# Mutations in an antibody Fv against a bacterial GTP-binding protein

The target was a bacterial GTP-binding protein, or possibly one domain of it. Its site was a mostly helical surface that mixed charged, polar and aliphatic side chains, with a few loop residues.

Target sequence: MHIDDHSLCNDFPQQRELILRLINGNEEFARIAEAYTRIDIEIHALEVDESPIGDDSMHQLKHQRSLLKDGLYERMMAAE

Starting Fv: VH: EVKLQESGPSLVKPSQTLSLTCSVTGDSIFSPYWSWIRQFPGNRLEYMGFVLSDGSTYYNPSLKSRISITRDTSKNQYYLDLNSVTTEDTAVYYCANRFYGYWGQGTTVTVSS VL: DIELTQSPATLSVTPGNSVSISCRASQSLLSYNGLQVLFWYQQKSHESPRLLIKYGSTLESGIPSRFSGSGSGTDFTLSINSVETEDLAVYFCQQAIRAPPTFGGGTKLEIK

Predicted structure:
Amino acid sequence: MHIDDHSLCNDFPQQRELILRLINGNEEFARIAEAYTRIDIEIHALEVDESPIGDDSMHQLKHQRSLLKDGLYERMMAAE
Amino acid sequence: EVKLQESGPSLVKPSQTLSLTCSVTGDSIFSPYWSWIRQFPGNRLEYMGFVLSDGSTYYNPSLKSRISITRDTSKNQYYLDLNSVTTEDTAVYYCANRFYGYWGQGTTVTVSS
Amino acid sequence: DIELTQSPATLSVTPGNSVSISCRASQSLLSYNGLQVLFWYQQKSHESPRLLIKYGSTLESGIPSRFSGSGSGTDFTLSINSVETEDLAVYFCQQAIRAPPTFGGGTKLEIK
Repeated sequence: MHIDDHSLCNDFPQQRELILRLINGNEEFARIAEAYTRIDIEIHALEVDESPIGDDSMHQLKHQRSLLKDGLYERMMAAE
Repeated sequence: EVKLQESGPSLVKPSQTLSLTCSVTGDSIFSPYWSWIRQFPGNRLEYMGFVLSDGSTYYNPSLKSRISITRDTSKNQYYLDLNSVTTEDTAVYYCANRFYGYWGQGTTVTVSS
Repeated sequence: DIELTQSPATLSVTPGNSVSISCRASQSLLSYNGLQVLFWYQQKSHESPRLLIKYGSTLESGIPSRFSGSGSGTDFTLSINSVETEDLAVYFCQQAIRAPPTFGGGTKLEIK
């Protein structure tokens, strides 16, 4: 089971085949997909731990996740 | 390619503040945060905390009352301050970016009377 | 904090033979989206750690294929097939499913 398959395909279920093709054939797309997956897991790890991270820090991480997600989407649309 | 280099004093006296600098060169655009990690004699590794591009931080609760991590955006440098050190803070200190697997070379800090 | 227990602490092997290193977690490392959030690092003498394996089983780019990772939940294994003399190092597992990230105590691989 590939890490990028779970994280990104859950967000774009109708583009699963395109995502898998891009991850395997486009190095830049694969790097951004991994960065998105890592930050998504990290945000979850911080949220479920009950250890406080400042609201500003969590907002910054979620903003970065959103930027990565948007960049992936733009590249998916350009590849169709 | 990203390169990280730690610098600072190699000897600090007990009760003083340990201050280290991480200098980053190369592409940092895809890294949301920069971390400090230390390795004690006997190899045990401890995650210390991170700082984000806007200066926001996360600290390991075990260190929260003593640790400060800051950034100077104009110099692309990241700083660790650890207050009230004891001999138990003797370690090799690393800065790292886990997303890309980059670690600095490490800097050895000895806390001794 | 999640405790990671590595075994054995020290391992001696003749070049060409294979070894396995165990990492056991005090809680499951399976994320809500189905990933095993466990990483393996190699640290040679006087060097910083080097990432080998991501998410329990994914080989990092540039790492020789003789390294592999397996396991799920709380039990994970790093395997080195046909050990080479350059593999002399300490090996660490690391979890990132819960903050703070924590590391195993390390396994020293000696080459005979």

All structures and binding effects here were computed, and only experiments could confirm them. Numbering is sequential along each chain rather than by an antibody scheme. Antibody residues are marked heavy or light, and unmarked residues belong to the target. Each mutant was built on the best design so far and compared with it.

Mutant 1. Heavy p.Tyr33Leu / light p.Ala99Lys changed a CDR-H1 tyrosine that grazed Glu42 and Leu61 and a CDR-L3 alanine resting on Leu46. The pair was predicted to be damaging and was dropped. No reliable binding geometry emerged. Lysine may have been too long for the alanine's place, but the two effects could not be separated.

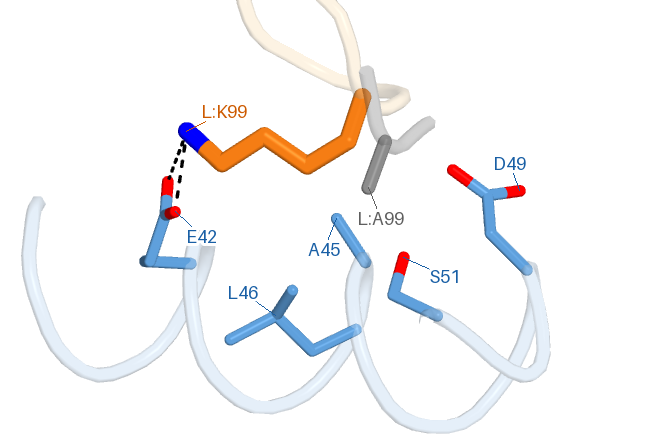
Light p.Ala99Lys near target Glu42, Leu46 and Asp49, with the old side chain gray, the new one orange and target residues blue. The close-ups each come from a single predicted structure, whose polar contacts are dashed; some don't hold up in repeat predictions, and the text doesn't count them.

Mutant 2. Light p.Asn33Val replaced a CDR-L1 asparagine that shared a backbone hydrogen bond with His6. The modelled interaction got much weaker, so asparagine stayed. The Fv could not be placed with confidence. A branched, nonpolar side chain perhaps suited neither the loop's shape nor its polar surroundings.

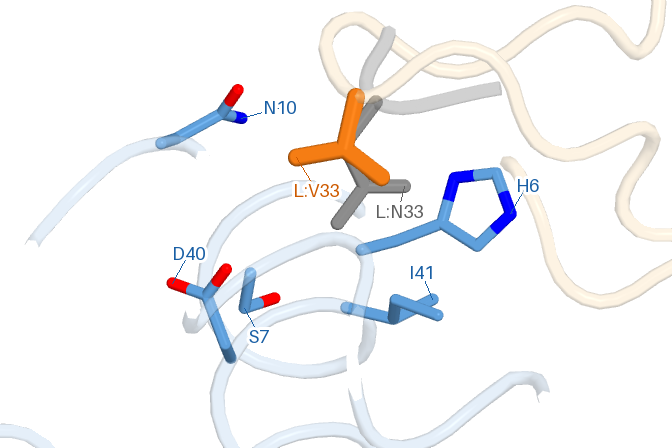
Light p.Asn33Val beside target His6, Ser7 and Asp40.

Mutant 3. Heavy p.Phe99Ile altered a CDR-H3 residue that lay against Arg38 and Ile39 and made a backbone hydrogen bond to Arg38. It was predicted to be tolerated, with no clear gain, and was not kept. Isoleucine contacted Ala35 instead, as did heavy Tyr100, so new nonpolar packing may have offset the losses.

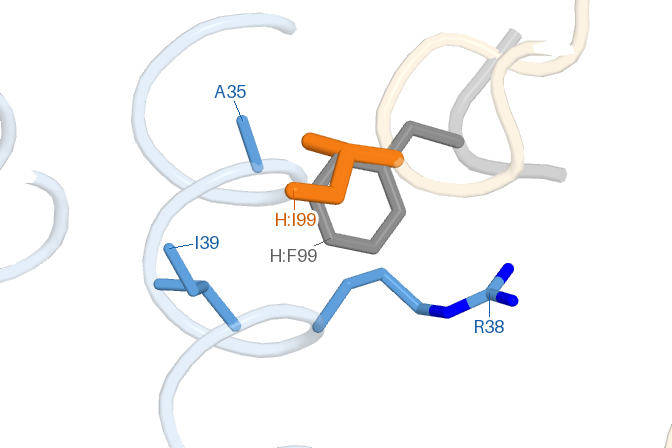
Heavy p.Phe99Ile with target Ala35, Arg38 and Ile39.

Mutant 4. In CDR-H2, heavy p.Asp54Tyr put an aromatic ring where aspartate had leaned on Gln60. This was predicted to be severely damaging and was discarded. No dependable contacts were available to explain it, though the ring may have been too bulky for this turn.

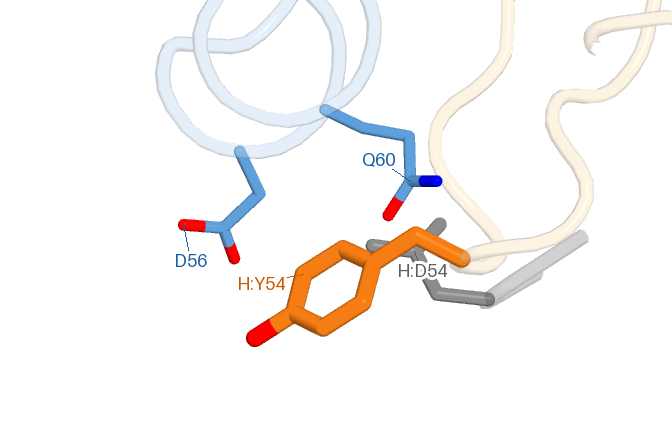
Heavy p.Asp54Tyr laid onto the earlier design's pose, near target Asp56 and Gln60.

Mutant 5. Heavy p.Tyr33Asn / light p.Ile97Val shortened two side chains with marginal contacts, the tyrosine to Glu42 and Leu61 and the CDR-L3 isoleucine to Ala45. The modelled interaction got stronger, and both mutations were carried forward. The asparagine had no steady partner, and valine still brushed Ala45. Heavy Tyr100 gained packing on Ala35, while light Arg98 lost it on Val48. Smaller side chains may have let the loops resettle, but neither mutation could be credited alone.

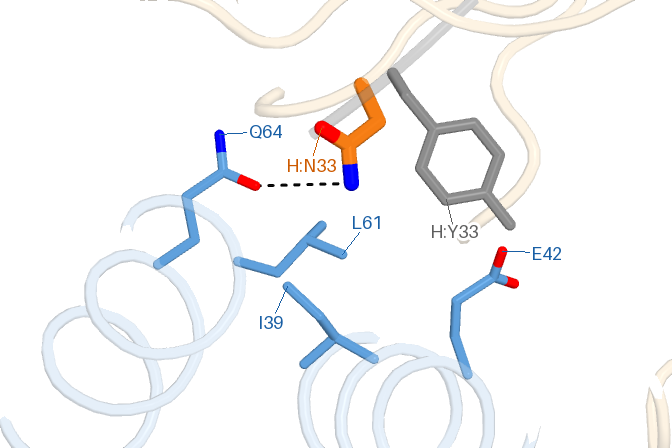
Heavy p.Tyr33Asn among target Ile39, Glu42, Leu61 and Gln64.

Mutant 6. Light p.Gly34Asp / light p.Arg98Ile changed a CDR-L1 glycine with no steady contact and a CDR-L3 arginine now salt-bridged to Asp49. Together they made the modelled interaction far weaker, and neither was kept. The complex had no well-defined arrangement. Losing the charge pair, losing glycine's flexibility, or both could have been responsible.

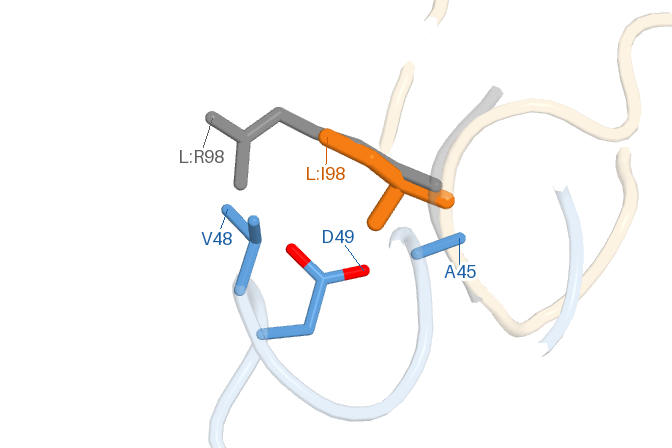
Light p.Arg98Ile laid onto the earlier design's pose, by target Ala45, Val48 and Asp49.

Mutant 7. Heavy p.Phe99Tyr added a hydroxyl to the ring lying against Arg38 and Ile39. The addition was predicted to be highly damaging, and phenylalanine remained. New contacts could not be assigned. Since isoleucine had been tolerated, the likely difficulty was extra length or polarity in a snug nonpolar contact.

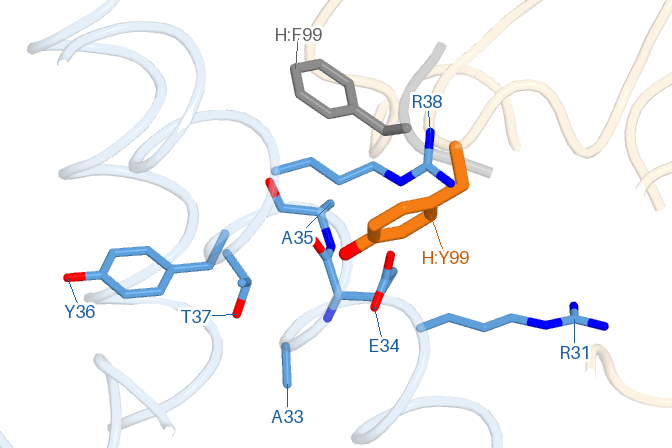
Heavy p.Phe99Tyr overlaid on the earlier design's pose, near target Arg31, Glu34, Ala35 and Arg38.

Mutant 8. Heavy p.Phe99Gln exchanged the same ring, on Arg38 and Ile39, for a flexible amide. The modelled interaction got much weaker, and the mutant was set aside. It yielded no trustworthy pose. The substitutions here together suggested a need for hydrophobicity, since burying a polar group without a partner is costly.

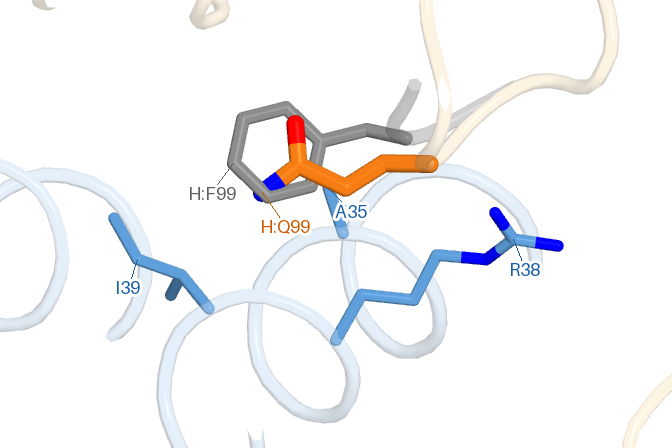
Heavy p.Phe99Gln overlaid on the earlier design's pose, near target Ala35, Arg38 and Ile39.

Mutant 9. Heavy p.Arg98Leu replaced a CDR-H3 arginine that formed a salt bridge with Glu42 and a backbone hydrogen bond to Arg38. It was predicted to be advantageous and joined the best design so far. Leucine kept the backbone bond, heavy Ser53 gained a hydrogen bond to Gln64, and heavy Phe30 left Ile32. Removing a positive charge beside Arg38 may have been worth more than the salt bridge.

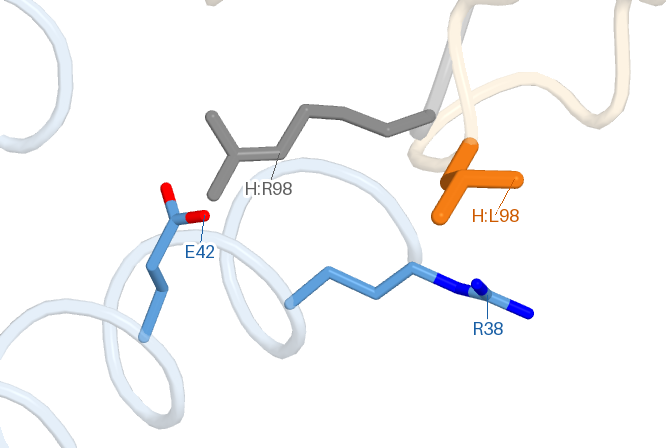
Heavy p.Arg98Leu with target Arg38 and Glu42.

Mutant 10. Light p.Thr58Met lengthened a CDR-L2 residue that had no consistent target contact. The modelled interaction stayed about the same, and threonine was retained. Methionine reached His2, and heavy Phe30 returned to Ile32. Packing against the target's probably mobile N-terminus seemed to add little.

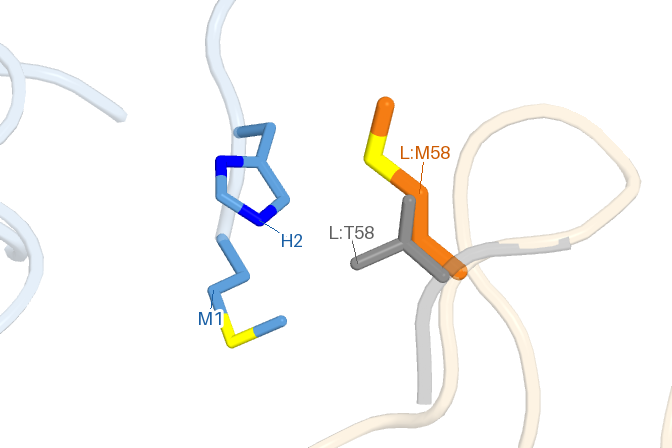
Light p.Thr58Met next to target Met1 and His2.

Mutant 11. Heavy p.Phe50Asn put a small amide in place of a CDR-H2 ring seated on Glu42 and Leu61. It was predicted to be very damaging and was rejected. Asparagine only skimmed Glu42. Heavy Leu52 lost Gln60, heavy Tyr58 lost Ile53, and heavy Thr57 lost its backbone bond to Ser57. The ring probably both filled space and supported the surrounding loop.

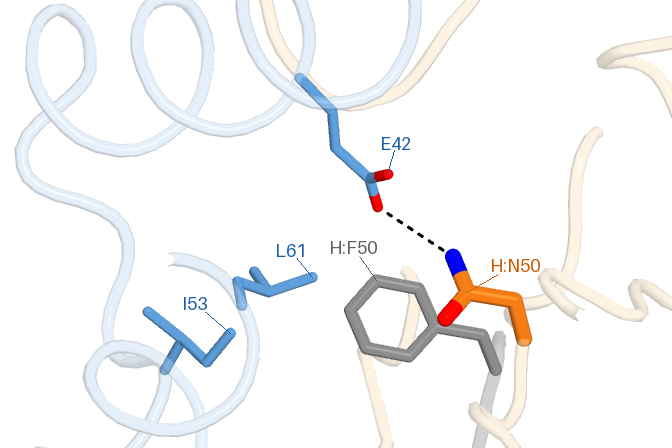
Heavy p.Phe50Asn with target Glu42, Ile53 and Leu61.

Mutant 12. Heavy p.Phe30Thr changed a CDR-H1 phenylalanine that by then only brushed Gln64. The modelled interaction got stronger, and the mutation was adopted. Threonine touched Gln64 just as faintly, and heavy Ser53 lost its hydrogen bond to that residue. The contacts did not explain the gain, although a small polar residue might suit an exposed position better.

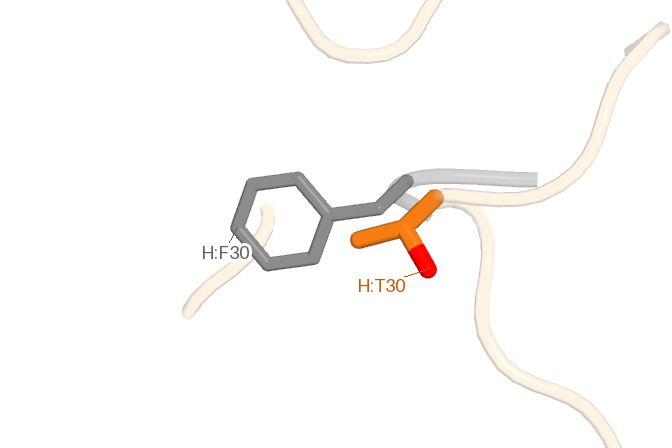
Heavy p.Phe30Thr, with no target residue close enough to be drawn.

Mutant 13. Light p.Asn33Asp placed a charge where asparagine now bonded to Ser7 as well as making its backbone hydrogen bond to His6. It was predicted to be damaging and went no further. Aspartate made neither bond and sat near Asp40, suggesting repulsion. Heavy Ser56 also lost packing on Gln60, and heavy Phe99 on Ala35. Taken with the valine result, this pointed to a preference for a neutral polar side chain.

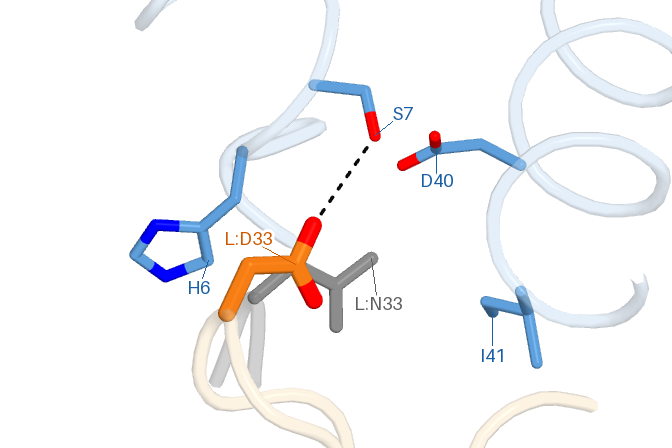
Light p.Asn33Asp near target His6, Ser7, Asp40 and Ile41.

Mutant 14. Heavy p.Pro32Asp replaced a CDR-H1 proline resting on Ile39. The modelled interaction got far weaker, so proline stayed. Aspartate found no steady partner. Heavy Asn33 switched its hydrogen bond from Glu42 to Gln64, heavy Asp27 lost a salt bridge with Arg31, and CDR-H2 contacts shifted around Ser57 and Gln60. Proline's rigid ring had probably held CDR-H1 in register.

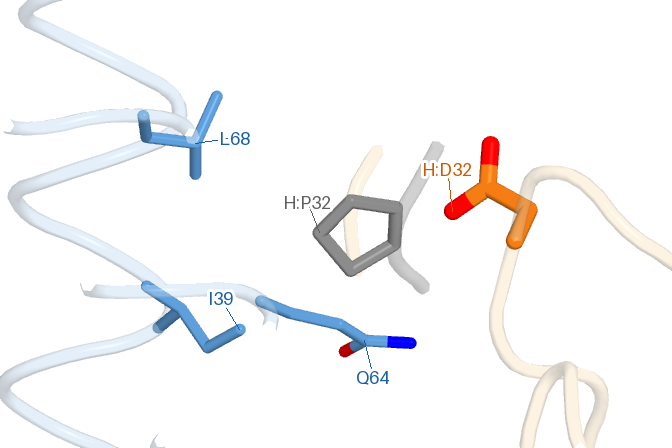
Heavy p.Pro32Asp with target Ile39, Gln64 and Leu68.

Mutant 15. Heavy p.Tyr102Thr / light p.Phe39Leu changed a CDR-H3 tyrosine hydrogen-bonded to Arg31 and a CDR-L1 phenylalanine lying against Arg38. The combination was predicted to be severely damaging and was dropped. Neither new residue held a target contact. Among other shifts, heavy Asp27 lost its bridge to Arg31, and light Lys54 came near the like-charged Arg38. Aromatic rings often pair well with arginine, so either loss may have mattered.

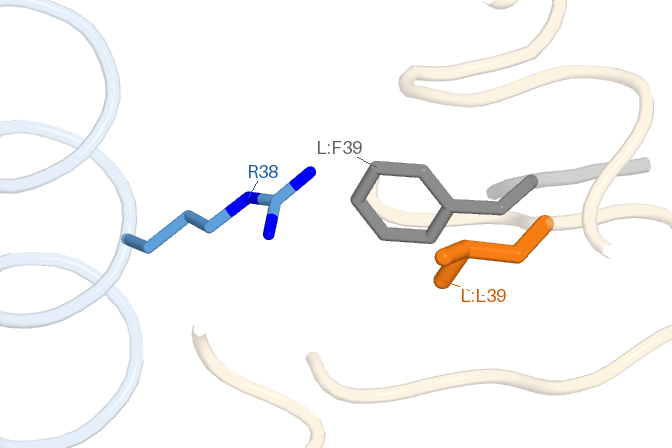
Light p.Phe39Leu beside target Arg38.

Mutant 16. Heavy p.Pro32Asn substituted a neutral amide for the proline on Ile39. The modelled interaction got much weaker, and the mutation was not kept. Asparagine made no lasting contact, heavy Asn33 again moved from Glu42 to Gln64, heavy Asp27 lost Arg31, and heavy Phe50 lost Leu61. The resemblance to aspartate implicated the loss of proline's shape and packing more than charge.

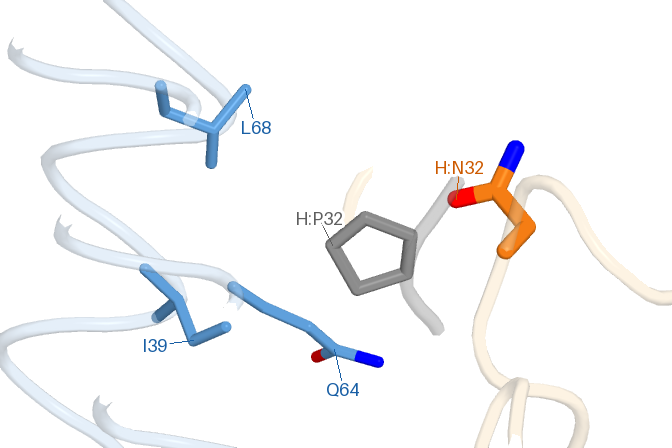
Heavy p.Pro32Asn with target Ile39, Gln64 and Leu68.

The best design overall was mutant 12, carrying heavy p.Phe30Thr / heavy p.Tyr33Asn / heavy p.Arg98Leu / light p.Ile97Val. Its modelled interaction was far stronger than that of the starting Fv, and its interface was predicted with confidence.

Final Fv: VH: EVKLQESGPSLVKPSQTLSLTCSVTGDSITSPNWSWIRQFPGNRLEYMGFVLSDGSTYYNPSLKSRISITRDTSKNQYYLDLNSVTTEDTAVYYCANLFYGYWGQGTTVTVSS VL: DIELTQSPATLSVTPGNSVSISCRASQSLLSYNGLQVLFWYQQKSHESPRLLIKYGSTLESGIPSRFSGSGSGTDFTLSINSVETEDLAVYFCQQAVRAPPTFGGGTKLEIK

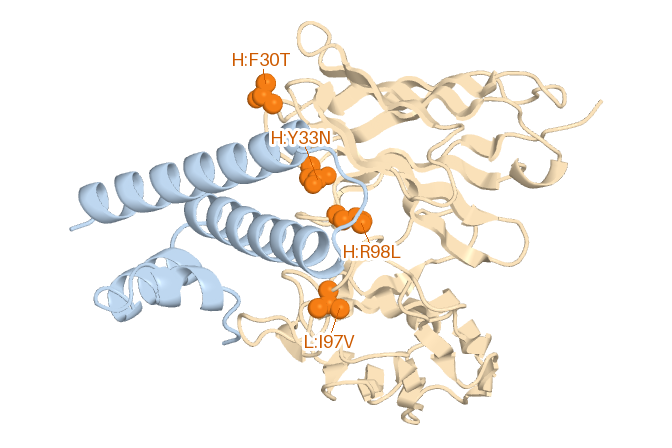
The whole final complex, with the target pale blue, the binder pale orange and side chains that differ from the start as orange spheres.

The predictions favored a binder that laid nonpolar side chains along the target's helices: proline at heavy 32 on Ile39, phenylalanine at heavy 50 on Glu42 and Leu61, and phenylalanine or isoleucine at heavy 99 near Ala35. Beside Arg38 they preferred leucine to arginine at heavy 98, even at the cost of a salt bridge. Threonine was favored over phenylalanine at heavy 30, while heavy Asn33 and light Val97 were supported only as a pair.

Around that core, the models favored a neutral amide at light 33 for His6 and Ser7, and a compact aspartate at heavy 54 by Gln60. Heavy Tyr102 on Arg31, light Phe39 on Arg38 and light Arg98 on Asp49 also appeared worth keeping, though each was changed only in a double mutant. The predictions argued against polar side chains at heavy 32, 50 and 99, a bulky ring at heavy 54, and either valine or a negative charge at light 33, next to the target's Asp40.